Mutating a minibinder against a Nudix hydrolase domain-containing protein

The target was a Nudix hydrolase domain-containing protein with this sequence: MAQASMTSYQPSSSTHNRSMEARVGRTKQRYGPDGSRLVAGIVPLNSDKTKVLIIESTRKPNCWVLPKGGWETDEENAETAAQREAWEEAGITGKVTKALGQIRDNRTTAKAIYLFFEMKVEEELTEWPEMKKRKRKWVAYKEAAEKFGSRSEMLDALERSSIKR

The starting binder had this sequence: QLTYDERMFLKRVSPIRKAFYERAKKLGITEDQARKILKVAMSGKKPDWKELEAAVKGAGVNLTEEQMEELFEDFDDDISFEGVDQ

Predicted starting complex, target first:
């Protein structure tokens, strides 16, 4: 019997290759039908879901974001890409517990479709690929919302997550 | 000559380049200065904010932080331009 009637989502945990070298340059990126870049990301929650881990943007001062990056063609699914980005940008691993759906970002000429996943963080490493470019911090919902500022797609992802408000 | 993936990538990059030159002109930046800055901003290695500031200063341009944010408004912090040498 096919498992088509099973849960629509199974949690997964990945200890997949933890390279200290973040992937740079353009490998094959994935695009939606309208040319929007497909971006995978993580809402990383602590065990009691009272805090989310946020990281600094590298392109704008005083801008904080969720871990995210392009879903690449050698990655079987967006969840894998999201876990790679969480490792590269934030130095975390854990179990993906929930797919949060698609969020469109038409804020700029560089269109994106975000595919966010909630993660229960299990490990937070002290050395990670982008540690010299990005600070990270655990914050409660209110502070995360404030820190995201005009990044409404980040707030939308956080609000879809299980974070306690 | 260009693969499908390369065409889709350049299709997304082209509006960013055009908007950058329009913003540069608005800020009083010459086309030659803008070209120097953009060459760094679109390099294969993703420059961070400090590197972008250095590129602007190196081109002989002085901008406030607000003008810097305006100039680079469309640059996604995770966009890589590796393989685009134009």
């Amino acid at each position: 019997m096919a498992q088509a009637s099973m849960t629509s989502y199974q949690p997964s945990s990945s200890t997949h290759n933890r390279s200290m070298e973040a992937r740079v340059g353009r490998t094959k990126q994935r695009y939606g039908p309208d040319g929007s870049r497909l971006v995978a990301g993580i809402v990383p929650l602590n065990s009691d879901k009272t805090k989310v881990l946020i990281i600094e943007s590298t392109r704008k001062p005083n801008c904080w974001v969720l871990p995210k990056g392009g879903w690449e063609t050698d990655e079987e699914n967006a969840e894998t890409a999201a876990q790679r980005e969480a490792w590269e940008e934030a130095g975390i691993t854990g179990k993906v517990t929930k797919a949060l759906g698609q969020i469109r970002d038409n804020r700029t000429t560089a269109k994106a479709i975000y595919l966010f996943f909630e993660m229960k963080v299990e490990e937070e490493l002290t050395e990670w690929p982008e540690m010299k470019k990005r600070k990270r911090k655990w914050v409660a919902y209110k502070e995360a919302a404030e820190k995201f500022g005009s990044r409404s797609e980040m707030l939308d992802a956080l609000e879809r997550s299980s974070i306690k408000r | 000559q260009l693969t499908y993936d390369e065409r889709m990538f350049l299709k997304r990059v082209s509006p960013i380049r055009k908007a950058f030159y329009e913003r540069a002109k608005k800020l009083g930046i010459t086309e030659d200065q803008a070209r120097k800055i953009l060459k760094v901003a679109m390099s294969g290695k993703k420059p961070d904010w400090k590197e972008l500031e250095a590129a602007v200063k190196g081109a002989g341009v002085n901008l406030t932080e607000e003008q810097m944010e305006e100039l680079f408004e469309d640059f996604d912090d995770d966009i890589s331009f590796e393989g685009v040498d134009q």

All structures and changes in binding described here came from computational predictions for each variant, and none was measured.

Round 1 evaluated two binder mutations, P to A at position 15 and E to A at position 73, and the result was predicted to bind far more tightly than the starting design. The binder's P15, in helix 1, had only grazed target T109, and its E73, in a loop, had only grazed target K60 and T108. Neither alanine made a steady contact. The gains appeared earlier in helix 1, where binder Y4 settled against target Y31 and hydrogen-bonded to the backbone of target P33, and binder D5 met target R30. Proline disrupts helices, so its removal may have seated this one better, but the round could not separate the mutations. Both were carried forward in what became the current lead.

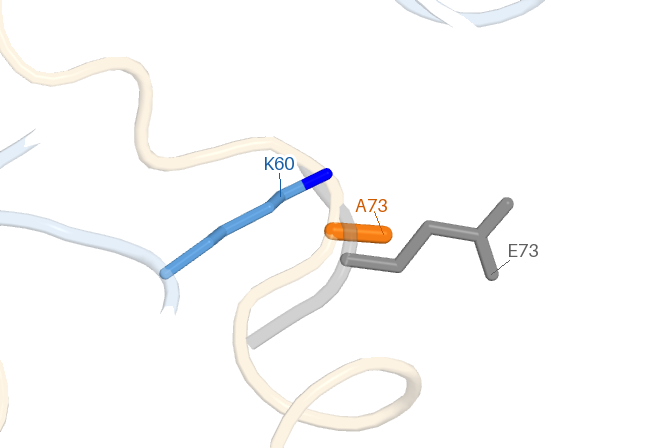
E to A at position 73 near target K60, with the old side chain in gray, the new one in orange and the target residue in blue. Dashes in these pictures mark polar contacts in a single prediction; the text counts only contacts that most of the models share.

In round 2, the takeaway for M to Y at position 8 was that predicted binding deteriorated. Binder M8, in helix 1, had rested against target Y31 and G35, and the tyrosine kept those same partners, so the contacts alone did not explain the loss. A flexible methionine may follow the shape of this target loop better than a rigid ring can. The current lead kept M8.

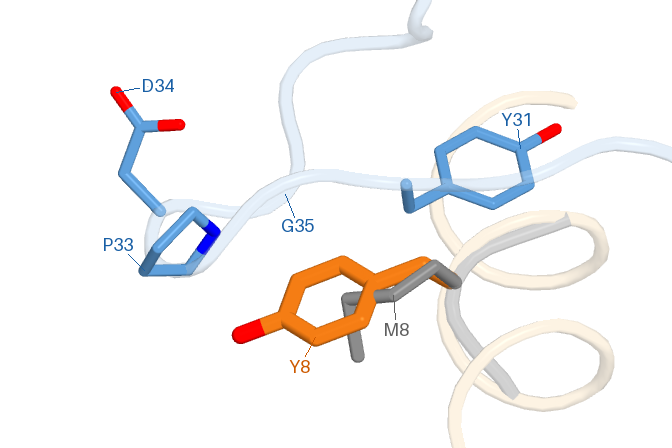
M to Y at position 8, with target Y31, P33, D34 and G35.

The round 3 variant, with M to F at position 8 and W to Q at position 49, lost predicted affinity relative to the current lead. Binder F8 still touched target Y31 and G35. In helix 3, binder W49 had lain across target R59, K60 and P61. Glutamine preserved the backbone hydrogen bond to target T58 and both touched and hydrogen-bonded to R59, but no longer covered K60 or P61. Binder D74 also lost its hydrogen bond to target T109. Either the new ring at position 8 or the missing ring at position 49 could have been costly, and neither mutation was kept.

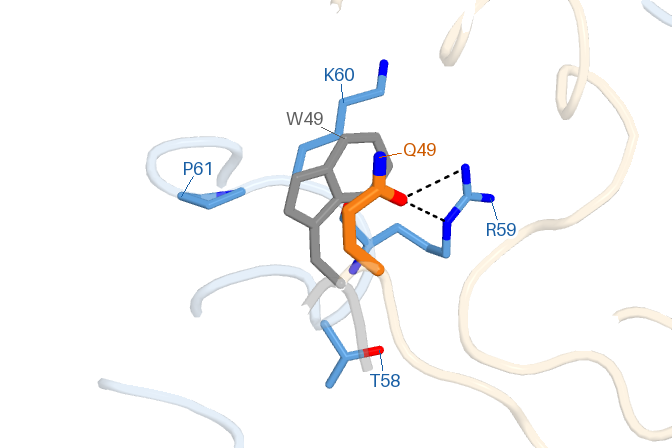
W to Q at position 49, with target T58, R59, K60 and P61.

Given E to V at position 6, the round 4 variant was expected to fall short of the current lead. Binder E6 had leaned against target K28, a natural pairing of negative and positive side chains. The short, uncharged valine found no steady partner, and neighboring binder D5 lost contact with target R30 and T73. The glutamate probably helped hold this end of helix 1 against the target, and it was retained.

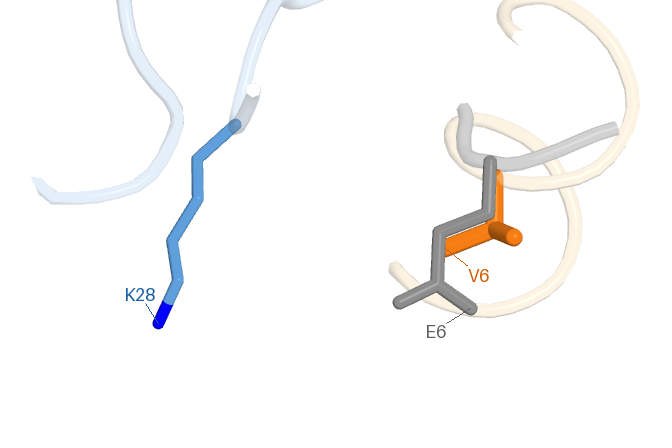
E to V at position 6, with target K28.

In round 5, modelled binding with Y to Q at position 4 trailed that of the current lead. Binder Y4 had pressed against target Y31 and G32 while hydrogen-bonding to the backbone of target G32 and P33. Glutamine held none of these contacts, and binder D5 again came away from target R30 and T73. Since glutamine can also form hydrogen bonds, the likely lesson was that this site favored tyrosine's combination of reach, a flat ring and a polar tip. Y4 stayed.

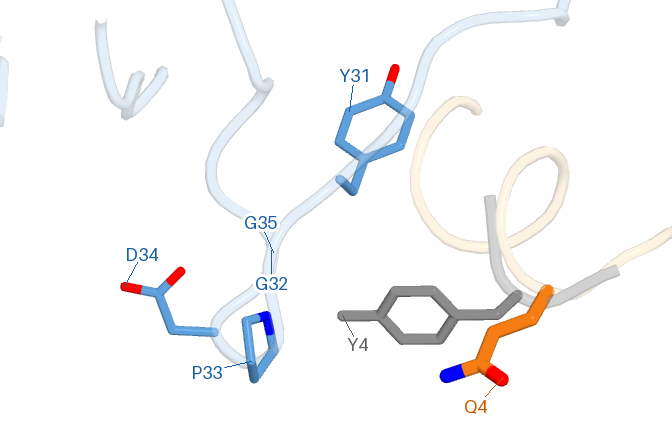
Y to Q at position 4, with the target loop from Y31 to G35.

Round 6 evaluated D to Q at position 77, and the resulting binder was predicted to be looser than the current lead. Binder D77, in a loop, had formed salt bridges with target K68 and R134, along with hydrogen bonds to target S57 and the backbone of T58. Glutamine kept the bond to S57 and lay against target R59, but a neutral amide cannot make salt bridges. This basic patch of the target appeared to favor a negative charge, and the aspartate remained.

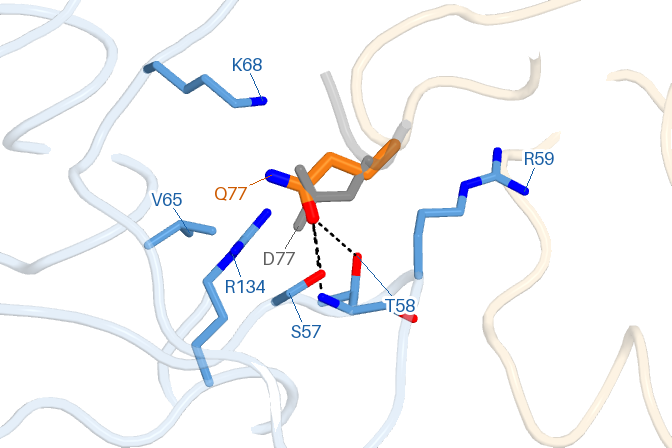
D to Q at position 77, with target S57, T58, R59, K68 and R134.

For F to K at position 9, in round 7, the takeaway was that predicted binding improved. Both side chains rested on target Y31. Elsewhere, binder R12 came near the like charge of target K111, binder D5 left target T73, and binder D77 lost its hydrogen bond to target S57, so the contacts offered no clear reason for the gain. One possibility is that lysine's long carbon stem preserved the packing while its charged tip suited the surrounding water. K9 became part of the current lead.

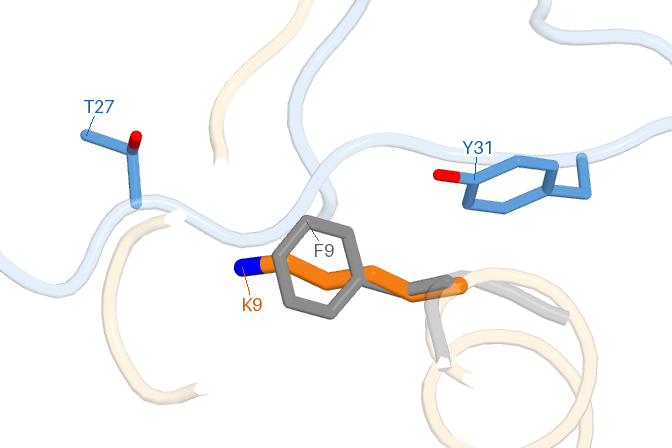
F to K at position 9, with target T27 and Y31.

The round 8 variant, carrying A to L at position 15 and P to Y at position 47, lost computed affinity. Binder L15 merely brushed target T109, as the alanine did in the current lead. Binder Y47 still lay against target R59, but its backbone hydrogen bond went to target T58, whereas the proline's had gone to R59. Binder E65 lost its packing against target P61, as did binder D77 against target R59. Proline may have held its loop in a useful shape, although the leucine could also have contributed to the loss. Both mutations were dropped.

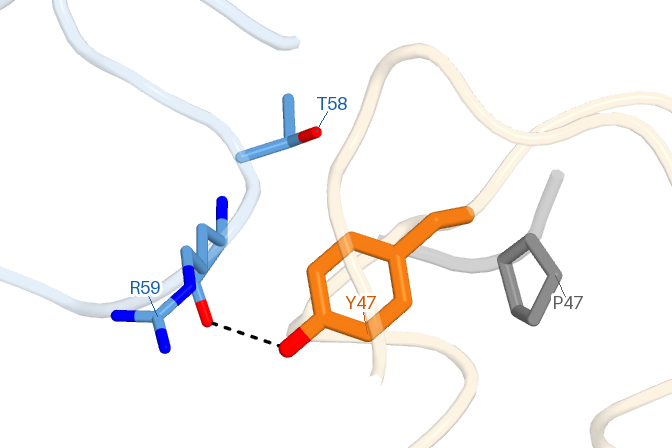
P to Y at position 47, with target T58 and R59 and the old binder laid onto the new pose.

Given S to A at position 14, the round 9 variant was expected to roughly equal the current lead. Neither side chain at this helix 1 position had a steady target partner, and the loss of contact between binder R12 and target Y31 carried no evident cost. That was consistent with a small change away from the binding surface. The current lead kept S14.

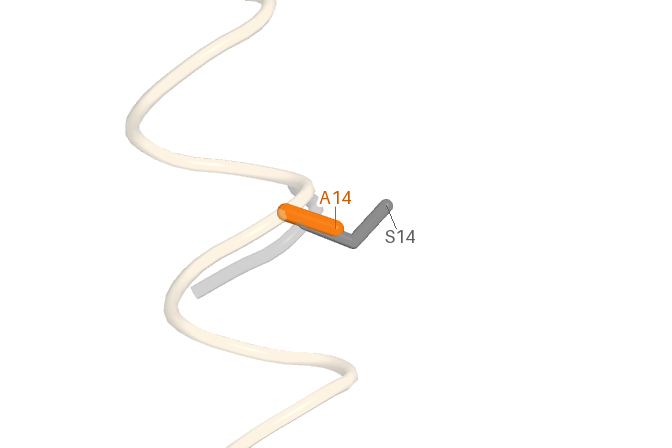
S to A at position 14, with no target residue close enough to be drawn.

In round 10, predicted binding with A to E at position 73 resembled that of the current lead. Binder A73 had skimmed target T108, and the restored glutamate only skimmed target K60 and R107. Undoing this half of round 1 made little difference, which pointed indirectly to the replacement of binder P15 as the source of that early gain, although the comparison was now made with K9 present. A73 was retained.

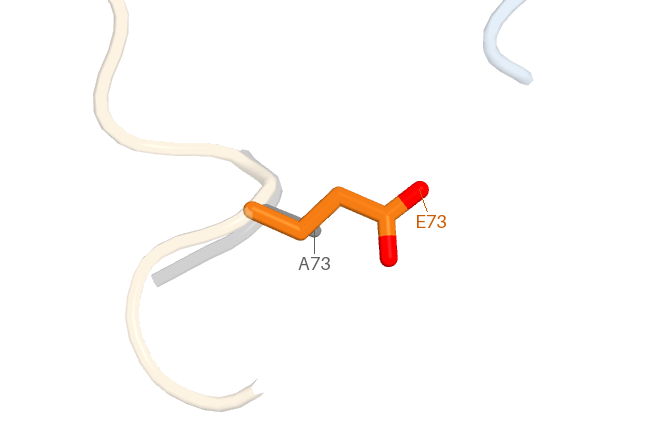
A to E at position 73, with no target residue near enough to be shown.

Round 11 evaluated D to Y at position 5 with K to Y at position 9, and the result was predicted to bind far more loosely than the current lead. Binder D5 had fitted against target R30 and Y31 and hydrogen-bonded to the Y31 backbone, while binder K9 also lay on Y31. Both tyrosines missed that residue: Y5 touched target R30 and T73, and Y9 touched target R26. Binder Y4 also lost its packing against target Y31 and G32 and its bond to the P33 backbone. The added bulk seemed to have dislodged the start of helix 1, though the blame could not be divided. Neither mutation was kept.

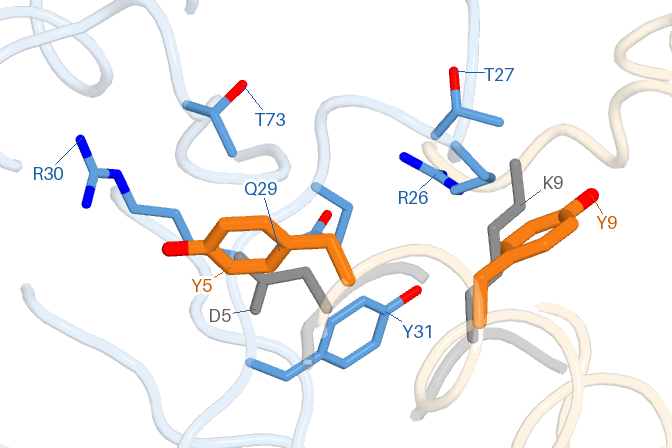
D to Y at position 5 and K to Y at position 9, with target R26, R30, Y31 and T73.

In round 12, the takeaway for E to R at position 69 was that predicted binding held steady. Binder E69, in helix 4, had formed a salt bridge with target K60, whereas arginine hydrogen-bonded to the backbone of target P61. Binder E65 gained a hydrogen bond to target N62, and binder D77 lost its salt bridge to target K68. Gains and losses may have balanced, and a negative charge at position 69 appeared dispensable. The current lead was unchanged.

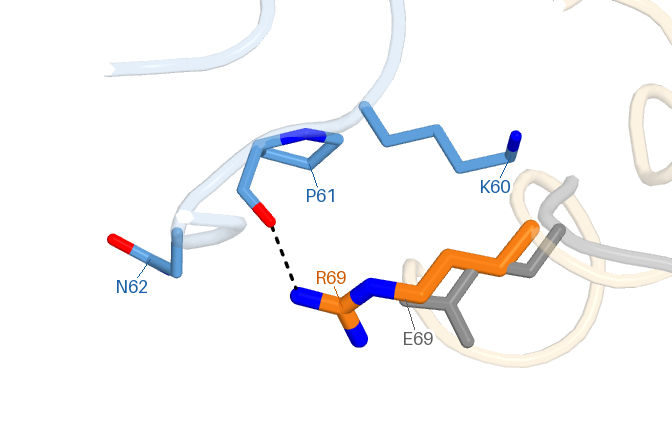
E to R at position 69, with target K60, P61 and N62.

The round 13 variant, with M to R at position 8 and L to I at position 52, lost a great deal of predicted affinity. Binder R8 traded methionine's packing against target Y31 and G35 for a hydrogen bond to the backbone of target D34. Binder Y4 also lifted off target Y31 and G32, and binder D5 off target R30. At position 52, in helix 3, both side chains made only glancing contact with target R59. The disturbance around helix 1 made the arginine the likelier cause, but it was not tested alone. Both mutations were discarded.

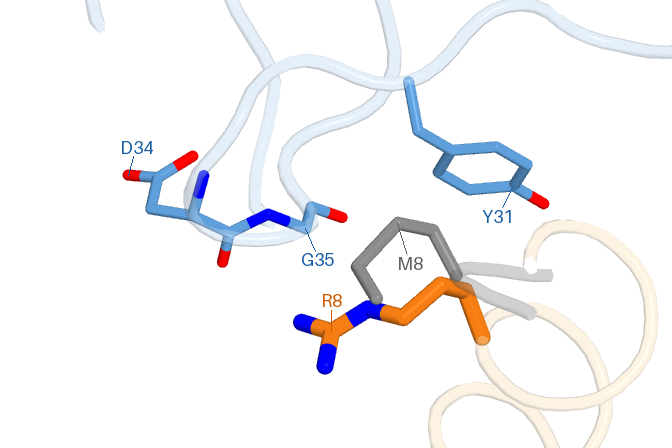
M to R at position 8, with target Y31, D34 and G35.

Given A to I at position 15 and D to K at position 77, the round 14 variant was expected to fall far short of the current lead. Binder I15 made fuller contact than alanine had, reaching target T109 and A110. Binder K77 found a salt bridge with target E89, but gave up the aspartate's bridges to target K68 and R134 and put a positive charge beside R134. Binder Y4 also came away from target Y31 and G32. Charge repulsion would fit the lesson of round 6, while the larger isoleucine might have shifted helix 1. Neither mutation went forward.

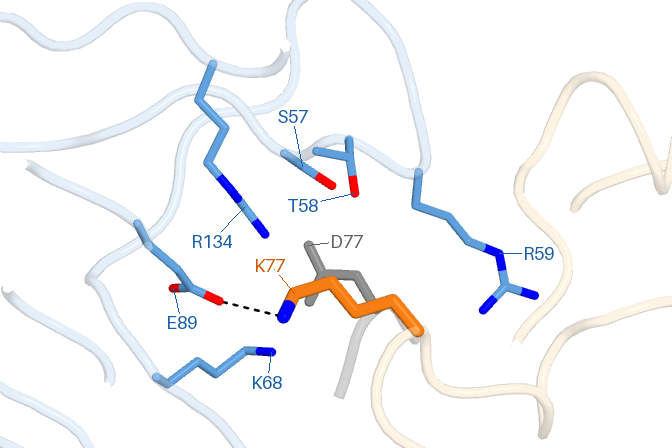
D to K at position 77, with target T58, R59, K68, E89 and R134.

In round 15, modelled binding with E to L at position 69 and I to V at position 79 surpassed that of the current lead. Binder L69 stayed against target K60 without the salt bridge, plausibly using the lysine's nonpolar stem. Binder V79, in a loop, rested on target R37 as isoleucine had. Elsewhere, binder D48 met target T58, the backbone of binder D76 hydrogen-bonded to target R59, and binder E82 bonded to the backbone of target G25. The loops may have settled more snugly, though neither mutation could be credited alone. Both entered the current lead.

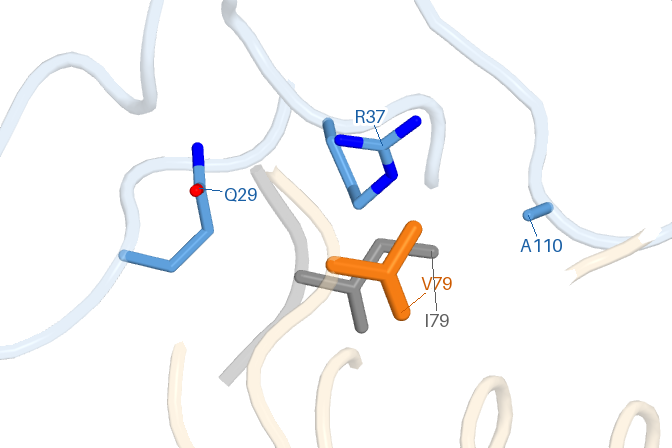
I to V at position 79, with target Q29, R37 and A110.

Round 16 evaluated S to N at position 80, and the resulting binder was predicted to be about as tight as the current lead. Binder S80, in a loop, had no steady partner, and asparagine only just reached target T27. So marginal a contact presumably added little, and the serine stayed.

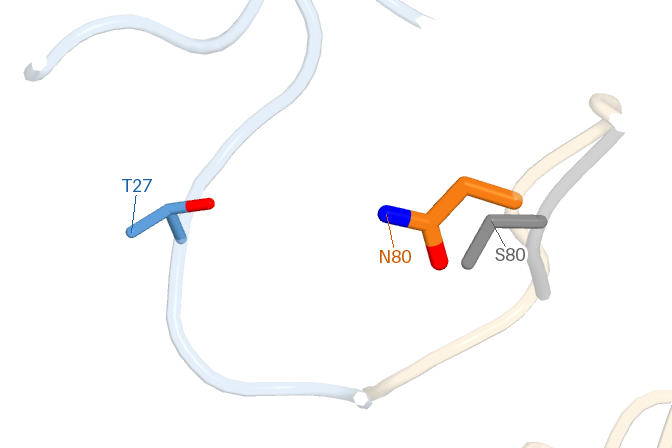
S to N at position 80, with target T27.

For S to N at position 80 together with E to A at position 82, in round 17, the takeaway was that computed binding held steady. Binder N80 now hydrogen-bonded to the backbone of target R26. Binder A82 lacked glutamate's hydrogen bond to the backbone of target G25, but nestled against target G25, R26 and T27. This end of the binder seemed able to exchange one set of contacts for another. Neither mutation was adopted.

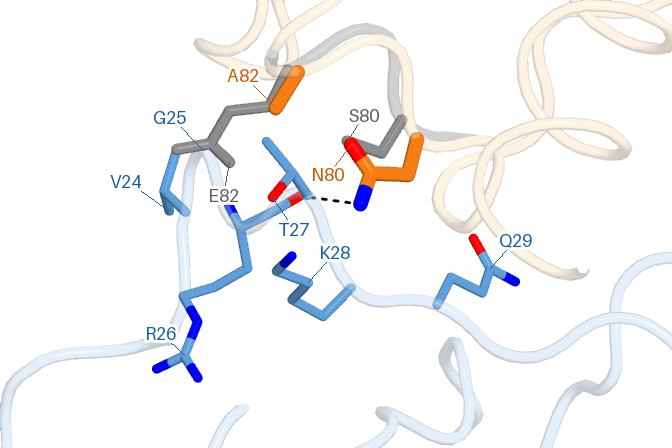
S to N at position 80 and E to A at position 82, with the target loop from V24 to Q29.

The round 18 variant, with W to D at position 49, lost predicted affinity relative to the current lead. Binder D49 kept the backbone hydrogen bond to target T58 and the contact with target R59, but did not reach target P61. Binder D77 also lost a hydrogen bond to T58. As with glutamine in round 3, a smaller polar side chain left P61 without this contact, suggesting that tryptophan's broad surface was worth more than a negative charge, even beside target R59 and K60. W49 was kept.

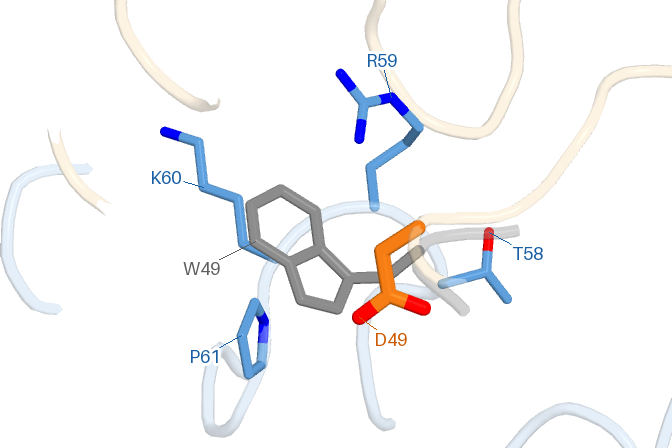
W to D at position 49, with target T58, R59, K60 and P61.

The best design overall came from round 15 and was predicted to bind far better than the start, with a confidently modelled interface. It carried F to K at position 9, P to A at position 15, E to L at position 69, E to A at position 73 and I to V at position 79.

Its sequence was: QLTYDERMKLKRVSAIRKAFYERAKKLGITEDQARKILKVAMSGKKPDWKELEAAVKGAGVNLTEEQMLELFADFDDDVSFEGVDQ

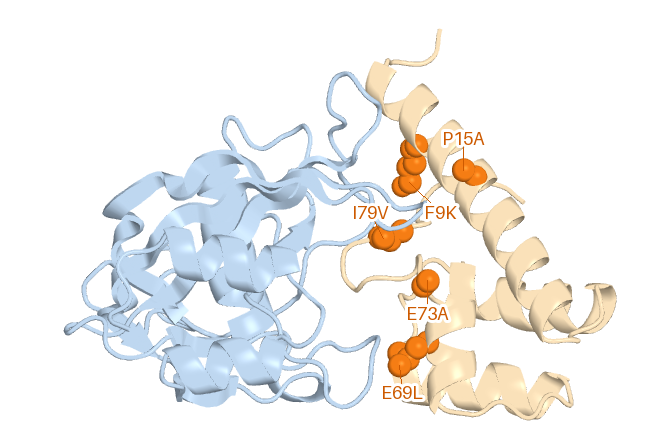
The whole final complex, with the target in pale blue, the binder in pale orange and the side chains that differ from the start as orange spheres.

The predictions favored a binder whose first helix sat closely against the target loop around Y31. That meant tyrosine at position 4 for packing and hydrogen bonds, aspartate at 5, glutamate at 6 to pair with target K28, flexible methionine at 8, and lysine over phenylalanine at 9. Alanine at 15 appeared preferable to proline or larger side chains, although that position changed only alongside others. Every large predicted loss coincided with binder Y4 leaving target Y31 and G32.

Along target T58 to P61, the predictions favored backbone hydrogen bonds supported by a broad tryptophan at binder position 49 and, less certainly, proline at 47. They also favored an acidic binder loop, with D76, D77 and D78 facing the basic patch of target R37, K68, R134 and R151, though only D77 was probed. Leucine at 69 and valine at 79 were favored as a pair, while positions 14, 73, 80 and 82 tolerated the mutations tried. The changes to avoid, by these predictions, were crowding the helix 1 face with new rings, replacing binder Y4 or W49 with smaller polar residues, and removing the negative charge at position 6 or 77.